# Reading a Nanobody Interface on a Cytidine Deaminase

The target is a cytidine deaminase from Parabasalia, possibly one domain of it. Enzymes of this family convert cytidine to uridine.

Target sequence: MAYHTSDEDIKRLFEVASAKKVNSYSPYSHFRVSAALLCRDGSIINGVNVENCSYPNGCCAERSAIYSAISQGYKDFVAILITSDMKDDFIYPCGMCRQVIAEWGNLEVISTKADGKEIKRYHISDLLPEASTPADLTK

The binder is a nanobody, a single antibody domain that reaches its target mainly through three loops, CDR1 to CDR3. Numbering runs sequentially along each chain.

Starting design: QVQLVESGGGLVQPGGSLRLSCAASRSLSRFDSMGWYRQAPGKERESVASHIVDVDDYYADSVKGRFTISRDNAKNTVYLQMNSLKPEDTAVYYCTTLSKISREFSWGQGTQVTVSS

This is the structural model for those sequences.
């Protein structure tokens, strides 16, 4: 059964992501994105987008959160919340981030507007139905 | 892959005006951010102005009130209107975009603006 994030945990995730959005390094686009990754044990790991003047070296908030979590020894992820400065529109993971998220399971993906009051909920399988999987590598 | 081609640079006297253009190879609706960046000789690159979807436009403090970013969606073109130009505005100006889907950040090749004093 796919994970369903409680309303209380959605609030916790948004509070972390929103508070850390100020740490975004986006001097080139000025588009701030923040993510909060929920582990099964209740731990929350934040990531923000980090731009680089050389395109290949930049990192989206979602990947920053996952890479940080792995580096700190967390391995059992259940949900990720993503927010930005957009007041009237929802942010979604880019294609590269969708594939990175999908590696760790069918995580719930929660997108919010800047104030966190309106949300959209997906599982990563809804956003990347043809995702590469470890099984594809053995074919 | 987005291609960006800048034009409209040149030599201008202090107090003068120029309008830079950046033609994109894709619809502007594909970008979360479209903007202008500059680099003067011996100086660090700096962001000048950005149109950010659903957020107020960004302007560097040094250009506020003098520069205006705009766009023409039908022509897939972003503009930078530069008024009251100063010698310190002399730089190569680059058009920049951030793709909504790939979050790929792209640059043009740049156009030289020289303000002679």
């Amino acid at each position: 059964m796919a994970y369903h994030t409680s309303d209380e945990d959605i609030k916790r995730l948004f509070e972390v992501a929103s508070a850390k959005k100020v740490n975004s390094y986006s001097p080139y686009s000025h588009f701030r994105v923040s993510a909060a990754l929920l582990c099964r044990d209740g731990s929350i790991i934040n990531g923000v987008n980090v731009e680089n003047c050389s395109y290949p070296n930049g990192c989206c908030a979602e990947r920053s959160a996952i890479y940080s979590a792995i580096s700190q020894g967390y391995k059992d992820f259940v949900a990720i919340l993503i927010t930005s400065d957009m007041k009237d529109d929802f942010i979604y993971p880019c294609g590269m981030c969708r594939q990175v998220i999908a590696e760790w399971g069918n995580l719930e993906v929660i997108s919010t507007k800047a104030d966190g009051k309106e949300i959209k909920r997906y599982h990563i399988s809804d956003l990347l139905p043809e995702a590469s999987t470890p099984a594809d590598l053995t074919k | 892959q987005v291609q960006l081609v800048e034009s409209g640079g040149g030599l201008v006297q202090p107090g003068g005006s120029l309008r830079l253009s950046c033609a994109a190879s894709r619809s502007l609706s594909r970008f979360d951010s479209m903007g202008w960046y500059r680099q003067a000789p011996g100086k660090e690159r700096e962001s000048v102005a950005s149109h950010i979807v659903d957020v107020d436009d960004y302007y560097a403090d040094s250009v506020k009130g003098r520069f205006t970013i705009s766009r023409d969606n039908a022509k897939n073109t972003v503009y930078l209107q530069m008024n009251s130009l100063k010698p310190e505005d002399t730089a190569v100006y680059y058009c920049t975009t951030l793709s909504k889907i790939s979050r790929e950040f792209s640059w043009g090749q740049g156009t030289q603006v020289t303000v002679s004093s």

Every structure and every change in binding described here is computed; none has been measured in a laboratory.

In the starting model, CDR1 and CDR2 lie over target loops around Tyr28 to Phe31 and Asp85 to Asp89. The binder's Asp54 reaches the backbone of the target's Lys87, Asp88 and Asp89, while its Tyr58 packs on the target's His30. CDR3 lies across the target's Ser29, Phe31 and Tyr55, and its Arg103 pairs with the target's Glu62. Each candidate below modifies the running best, which at first is this design.

## S50T + T96I

Ser50, in CDR2, only grazes the target's Tyr28, Ser29 and His30. Thr96, at the start of CDR3, lightly meets Tyr28. Both substitutions add some greasy surface. If S50T + T96I were adopted, would it be worth keeping for binding?

Result: Yes, predicted binding improves, and the candidate becomes the running best. Thr50 now packs on the target's His30, while Ile96 still only grazes Tyr28. The gain comes even though binder Arg103 loses its salt bridge with Glu62. Threonine's extra methyl group may help at position 50, but the pair was tested together.

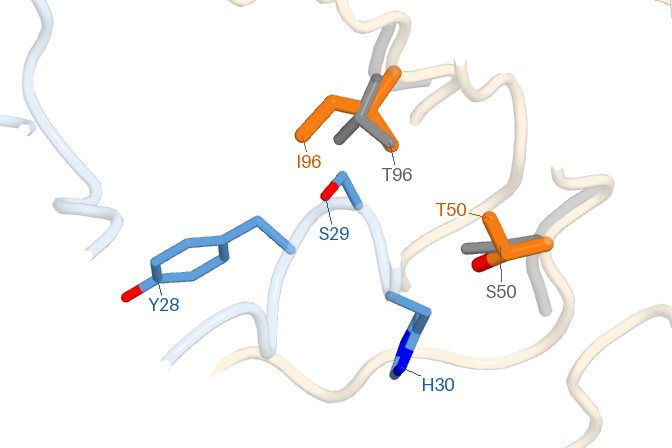
Close-up of S50T and T96I near the target's Tyr28, Ser29 and His30, with old side chains gray, new ones orange and target residues blue. Only one of the repeated predictions is pictured each time, with dashes for its possible hydrogen bonds; only those that persist from model to model count as bonds in the text.

## V55R + R103I

Val55, in CDR2, packs on the target's Asp85 and Met86. Arg103, in CDR3, packs on Cys60 and Cys94. One substitution introduces a positive charge and the other removes one. Thinking about V55R + R103I for the binder: worth it?

Result: Probably not; binding is predicted to fall far, and the running best stays. The model no longer places the binder with confidence, so new contacts cannot be read, and the cause stays open between the two substitutions.

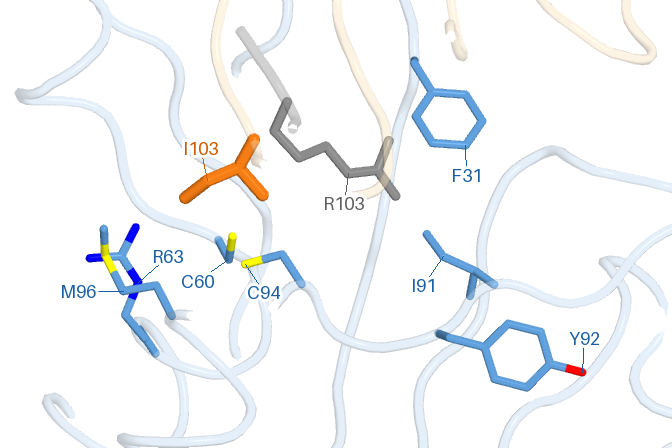
Close-up of R103I, with target residues including Cys60, Ile91, Tyr92 and Cys94.

## V55R + L98I

Here V55R has a different partner. Val55 still packs on the target's Asp85 and Met86, and Leu98, in CDR3, packs on Ser29 and Phe31. Leucine to isoleucine keeps the size but moves the branch. Judge the V55R + L98I candidate: does binding to the target drop?

Result: Yes, it is predicted to drop, and the running best is unchanged. Again the binder's placement is uncertain, so the contacts offer no explanation and neither substitution can be singled out.

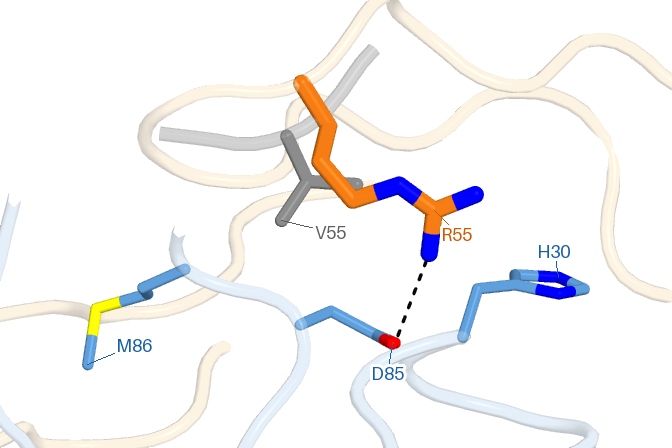
Close-up of V55R beside the target's His30, Asp85 and Met86.

## V53Y + R103I

Val53, in CDR2, just grazes the target's Met86 and Asp89. Arg103 packs on Cys60 and Cys94. If V53Y + R103I were adopted, would it be worth keeping for binding?

Result: Yes, binding is predicted to improve, and this is the new running best. Tyr53 packs on the target's Met86 and Asp89 and hydrogen-bonds to Asp89; Ile103 packs on Tyr55 and Pro56 instead of the cysteines. A likely reason is that tyrosine offers both an aromatic ring and a polar hydroxyl where valine had neither, though the share due to Ile103 is unknown.

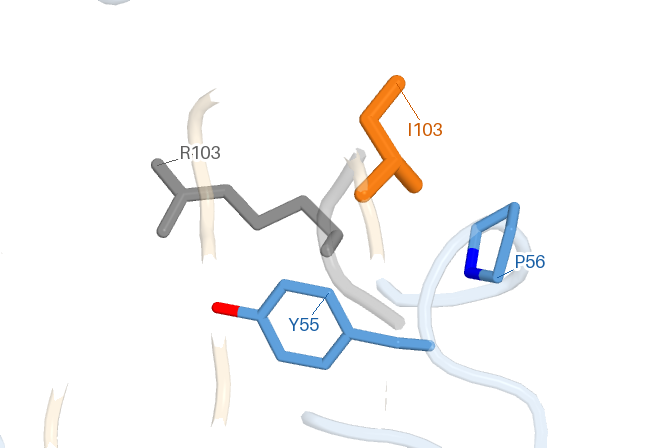
Close-up of R103I by the target's Tyr55 and Pro56, with the old binder laid onto the new pose.

## D54G + I103R

Asp54, in CDR2, packs on the target's Met86, Lys87 and Asp88. Its side chain hydrogen-bonds to the backbone of Lys87, Asp88 and Asp89, although it also sits near the like charge of Asp88. Ile103 packs on Tyr55 and Pro56. Thinking about D54G + I103R for the binder: worth it?

Result: Probably not; a large loss in binding is predicted, and the running best stays. The binder has no reliable placement. Glycine has no side chain to make Asp54's hydrogen bonds, which may matter, but the return of Arg103 is tangled up in the result.

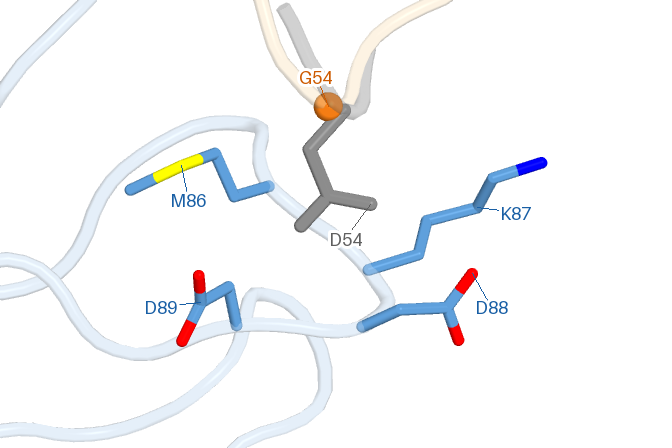
Close-up of D54G at the target's Met86, Lys87, Asp88 and Asp89.

## I52V + Y58R

Ile52, in CDR2, packs on the target's His30 and Phe31. Tyr58, at the far end of CDR2, also packs on His30. Judge the I52V + Y58R candidate: does binding to the target drop?

Result: Yes, it is predicted to drop far, so the running best is kept. Val52 and Arg58 keep the same packing partners, so the local contacts do not explain the size of the loss. Elsewhere, binder Asp56 loses its salt bridge with Lys87, and Ile103 loses Tyr55 and Pro56. The loss of tyrosine's aromatic ring beside His30 may contribute.

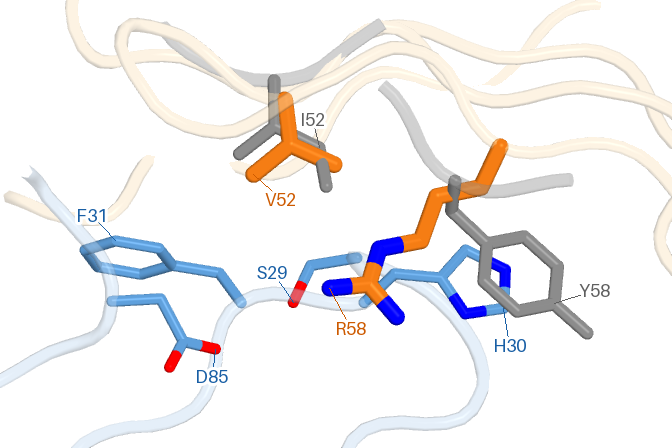
Close-up of I52V and Y58R near the target's Ser29, His30, Phe31 and Asp85.

## I52T + Y53R

Ile52 packs on the target's His30 and Phe31. Tyr53 packs on Met86 and Asp89 and hydrogen-bonds to Asp89. Arginine would bring a positive charge close to that acid. If I52T + Y53R were adopted, would it be worth keeping for binding?

Result: No, predicted binding declines, and the running best stands. Thr52 only skims Ser29 and Phe31, and Arg53 only skims Met86 and Asp89. Opposite charge alone does not seem to replace what Tyr53 provided, though the change at 52 may share the blame.

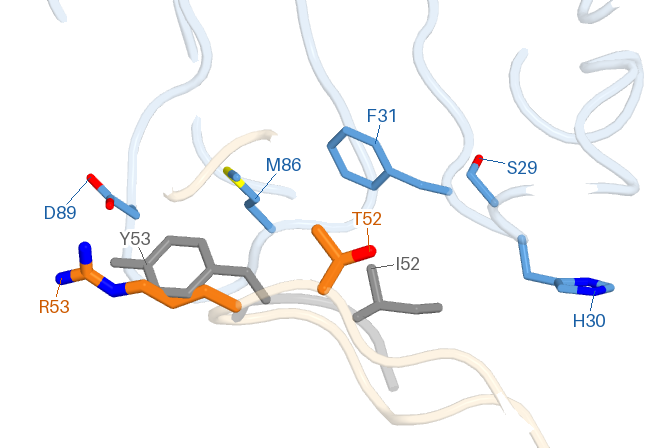
Close-up of I52T and Y53R with the target's Ser29, His30, Phe31, Met86 and Asp89.

## L98I + F105M

In the running best, Leu98 packs on the target's Tyr28, Ser29 and Tyr55. Phe105, also in CDR3, packs on Tyr28 and Cys53. Thinking about L98I + F105M for the binder: worth it?

Result: Probably, yes. A gain in binding is predicted, and the candidate becomes the running best. Ile98 keeps only Ser29, while Met105 packs on Tyr28 and Tyr55. Nearby, Ile103 gains packing on Glu51 and Glu104 on Tyr55. Methionine's flexible, greasy side chain may suit this tyrosine-lined area, but contacts are lost as well as gained, so the explanation is incomplete.

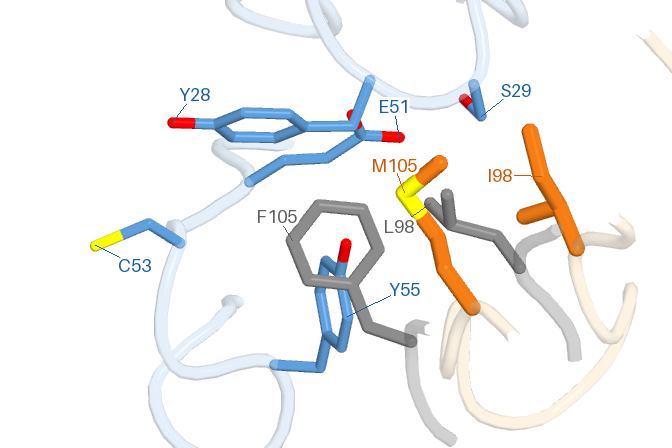
Close-up of L98I and F105M among the target's Tyr28, Ser29, Glu51, Cys53 and Tyr55.

## Y58E + I98L

Tyr58 packs on the target's His30, and Ile98 packs on Ser29. This candidate puts an acid at 58 and restores leucine at 98. Judge the Y58E + I98L candidate: does binding to the target drop?

Result: Yes, a large drop is predicted, and the running best remains. Glu58 still packs on His30, and Leu98 regains Tyr28 and Tyr55, so the contact picture does not account for the loss. As with Arg58, the missing aromatic ring is a possible factor.

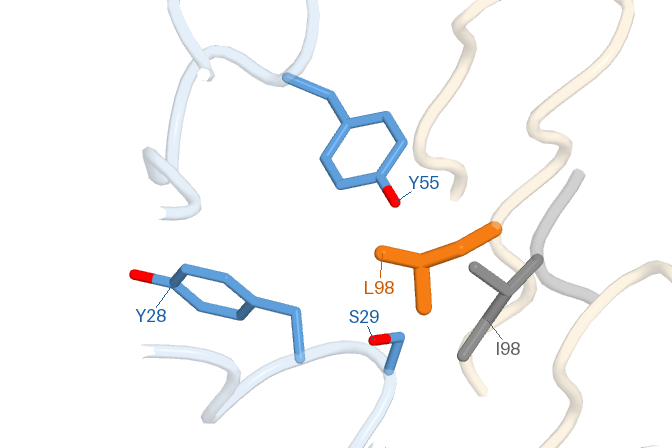
Close-up of I98L with the target's Tyr28, Ser29 and Tyr55.

## V55Y + M105L

Val55 packs on the target's Phe31, Asp85 and Met86. Met105 packs on Tyr28 and Tyr55. If V55Y + M105L were adopted, would it be worth keeping for binding?

Result: No, binding is predicted to decline, and the running best is retained. Tyr55 of the binder packs on Asp85 and Lys87, giving up Phe31 and Met86. Leu105 swaps the target's Tyr55 for Cys53. Lost greasy contact with Phe31 may contribute, but the effects of the pair cannot be separated.

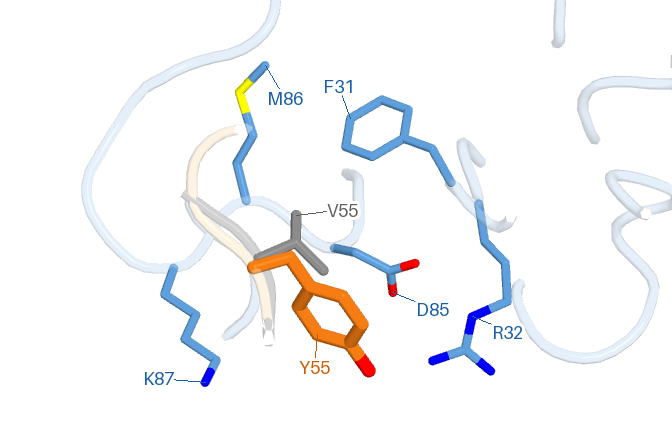
Close-up of V55Y near the target's Phe31, Arg32, Asp85, Met86 and Lys87.

## Y58S + K100M

Tyr58 packs on the target's His30. Lys100, in CDR3, hovers at the edge of Phe31 and Met86. Thinking about Y58S + K100M for the binder: worth it?

Result: Probably not; binding is predicted to fall far, and the running best holds. Met100 now packs on Phe31, but Ser58 scarcely reaches His30. Serine is small and lacks a ring, a plausible reason for the loss that the new methionine contact does not offset.

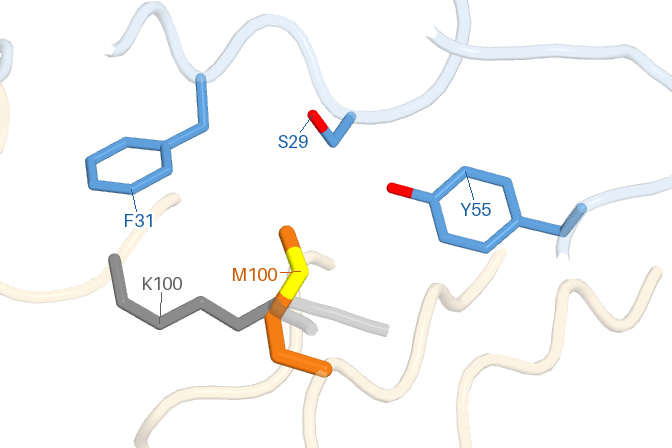
Close-up of K100M by the target's Ser29, Phe31 and Tyr55, with the old binder laid onto the new pose.

## I52G + Y53K

Ile52 packs on the target's His30 and Phe31. Tyr53 packs on Met86 and Asp89, with a hydrogen bond to Asp89. Judge the I52G + Y53K candidate: does binding to the target drop?

Result: Yes, it is predicted to drop far, leaving the running best in place. Gly52 has no steady target contact, and Lys53 merely grazes Met86. Lysine, like arginine before it, lacks tyrosine's aromatic ring, which may be part of the reason; removing the Ile52 side chain may be another.

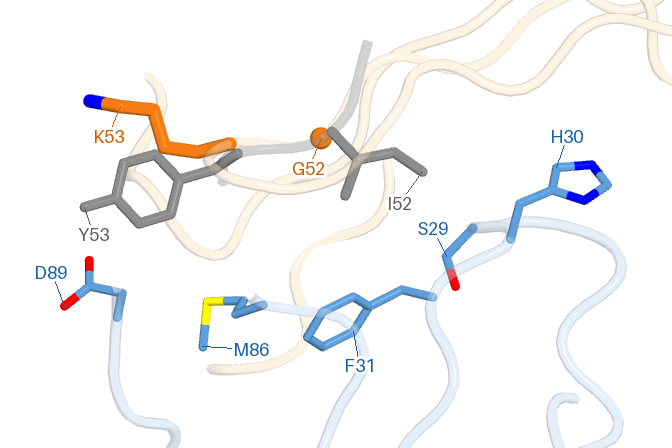
Close-up of Y53K and I52G with the target's Ser29, His30, Phe31, Met86 and Asp89.

## T50H + K100Y

In the running best, Thr50 only brushes the target's Ser29 and His30, and Lys100 brushes Phe31 and Met86. Both substitutions bring in larger, ring-bearing side chains. If T50H + K100Y were adopted, would it be worth keeping for binding?

Result: Not especially; predicted binding barely changes, and the running best is not replaced. His50 packs on Ser29 and His30, and its side chain hydrogen-bonds to the backbone of Tyr28. Tyr100 makes only light contact. Meanwhile, Ile103 loses Glu51 and Glu104 loses Tyr55, so gains and losses may roughly cancel.

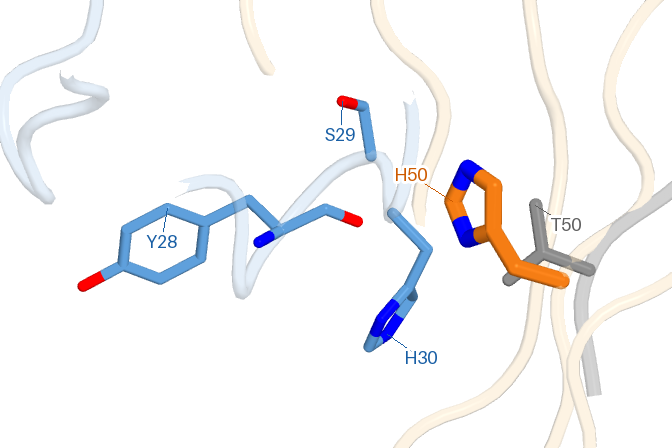
Close-up of T50H at the target's Tyr28, Ser29 and His30.

## D54F + I98L

Asp54 packs on the target's Met86, Lys87 and Asp88, and its side chain hydrogen-bonds to the backbone of Lys87, Asp88 and Asp89. Ile98 packs on Ser29. Thinking about D54F + I98L for the binder: worth it?

Result: Probably not; a large fall in binding is predicted, and the running best stays. Phe54 packs on Asp88 and Asp89 and keeps a backbone-to-backbone hydrogen bond with Lys87, but its side chain cannot form hydrogen bonds as aspartate's did. The binder also shifts, and Tyr53 loses its hydrogen bond to Asp89. Leu98 regains Tyr28 and Tyr55 without rescuing the pair.

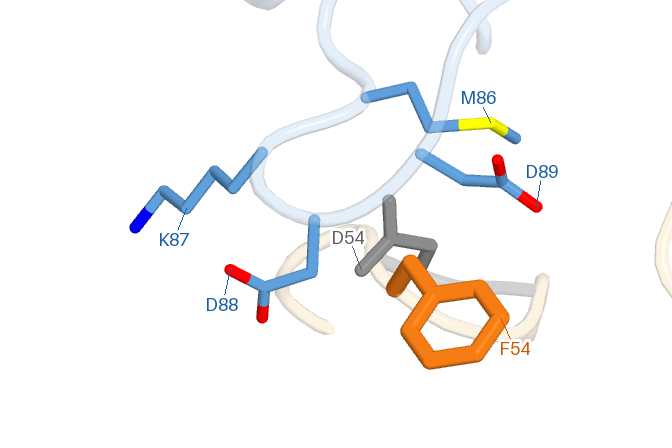
Close-up of D54F at the target's Met86, Lys87, Asp88 and Asp89.

## I52G + V55R

Ile52 packs on the target's His30 and Phe31, and Val55 packs on Phe31, Asp85 and Met86. Both substitutions have appeared before, with other partners. Judge the I52G + V55R candidate: does binding to the target drop?

Result: No, it is predicted to climb, and this candidate becomes the running best. Gly52 makes no steady contact. Arg55 packs on Phe31 and Asp85, and its side chain hydrogen-bonds to the backbone of Ser29 and His30. Arginine's length, polarity and positive charge plausibly suit this spot beside an acid. Why V55R fares better here than in its earlier pairings is not clear from the contacts.

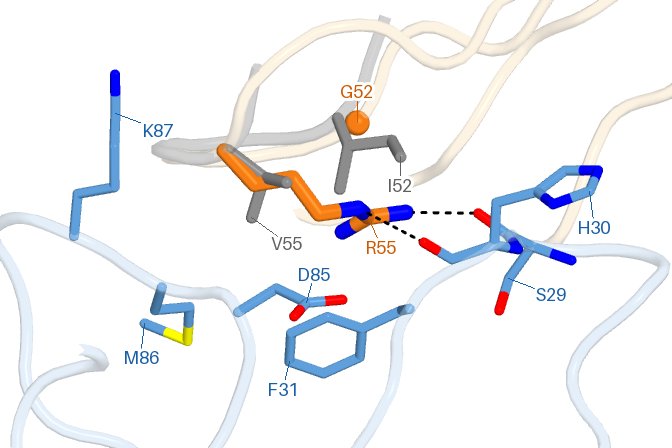
Close-up of V55R and I52G with the target's Ser29, His30, Phe31, Asp85, Met86 and Lys87.

## The overall best

The I52G + V55R candidate finishes as the overall best, with predicted binding far better than the starting design's and a confidently modelled interface. It carries S50T, I52G, V53Y, V55R, T96I, L98I, R103I and F105M.

Final design: QVQLVESGGGLVQPGGSLRLSCAASRSLSRFDSMGWYRQAPGKERESVATHGYDRDDYYADSVKGRFTISRDNAKNTVYLQMNSLKPEDTAVYYCITISKISIEMSWGQGTQVTVSS

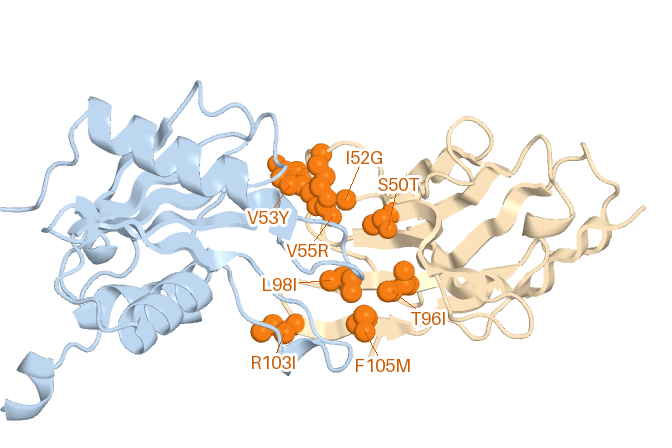
The whole final complex, with the target pale blue, the binder pale orange and the side chains that differ from the start shown as orange spheres.

## What this target wants from a binder

The predictions favor a CDR2 that grips the target's loops at Tyr28 to Phe31 and Asp85 to Asp89. At 54, they favor an aspartate whose side chain can hydrogen-bond to the backbone of Lys87 to Asp89; glycine and phenylalanine both came in pairs that lost heavily. At 58, they favor tyrosine against His30, since arginine, glutamate and serine all appeared in heavily losing pairs. At 53, tyrosine suits Met86 and Asp89 better than arginine or lysine appears to. Each of these losses included a second substitution, so the lessons are strong hints rather than proof.

Position 55 depends on context: arginine is favored alongside Gly52 in the final design, but not in its earlier pairings. Ile52 can evidently be given up there, although its other replacements came in losing pairs. Position 50 seems tolerant, with threonine and histidine giving similar predictions in the one comparison.

In CDR3, the predictions favor greasy side chains facing Tyr28 and Tyr55: isoleucine at 98 and 103, and methionine at 105. Their individual shares remain unresolved. What to avoid is trading Asp54's hydrogen bonds or the tyrosine rings at 53 and 58 for charge or bulk alone, and judging a substitution by added contacts alone, since several losing candidates gained some.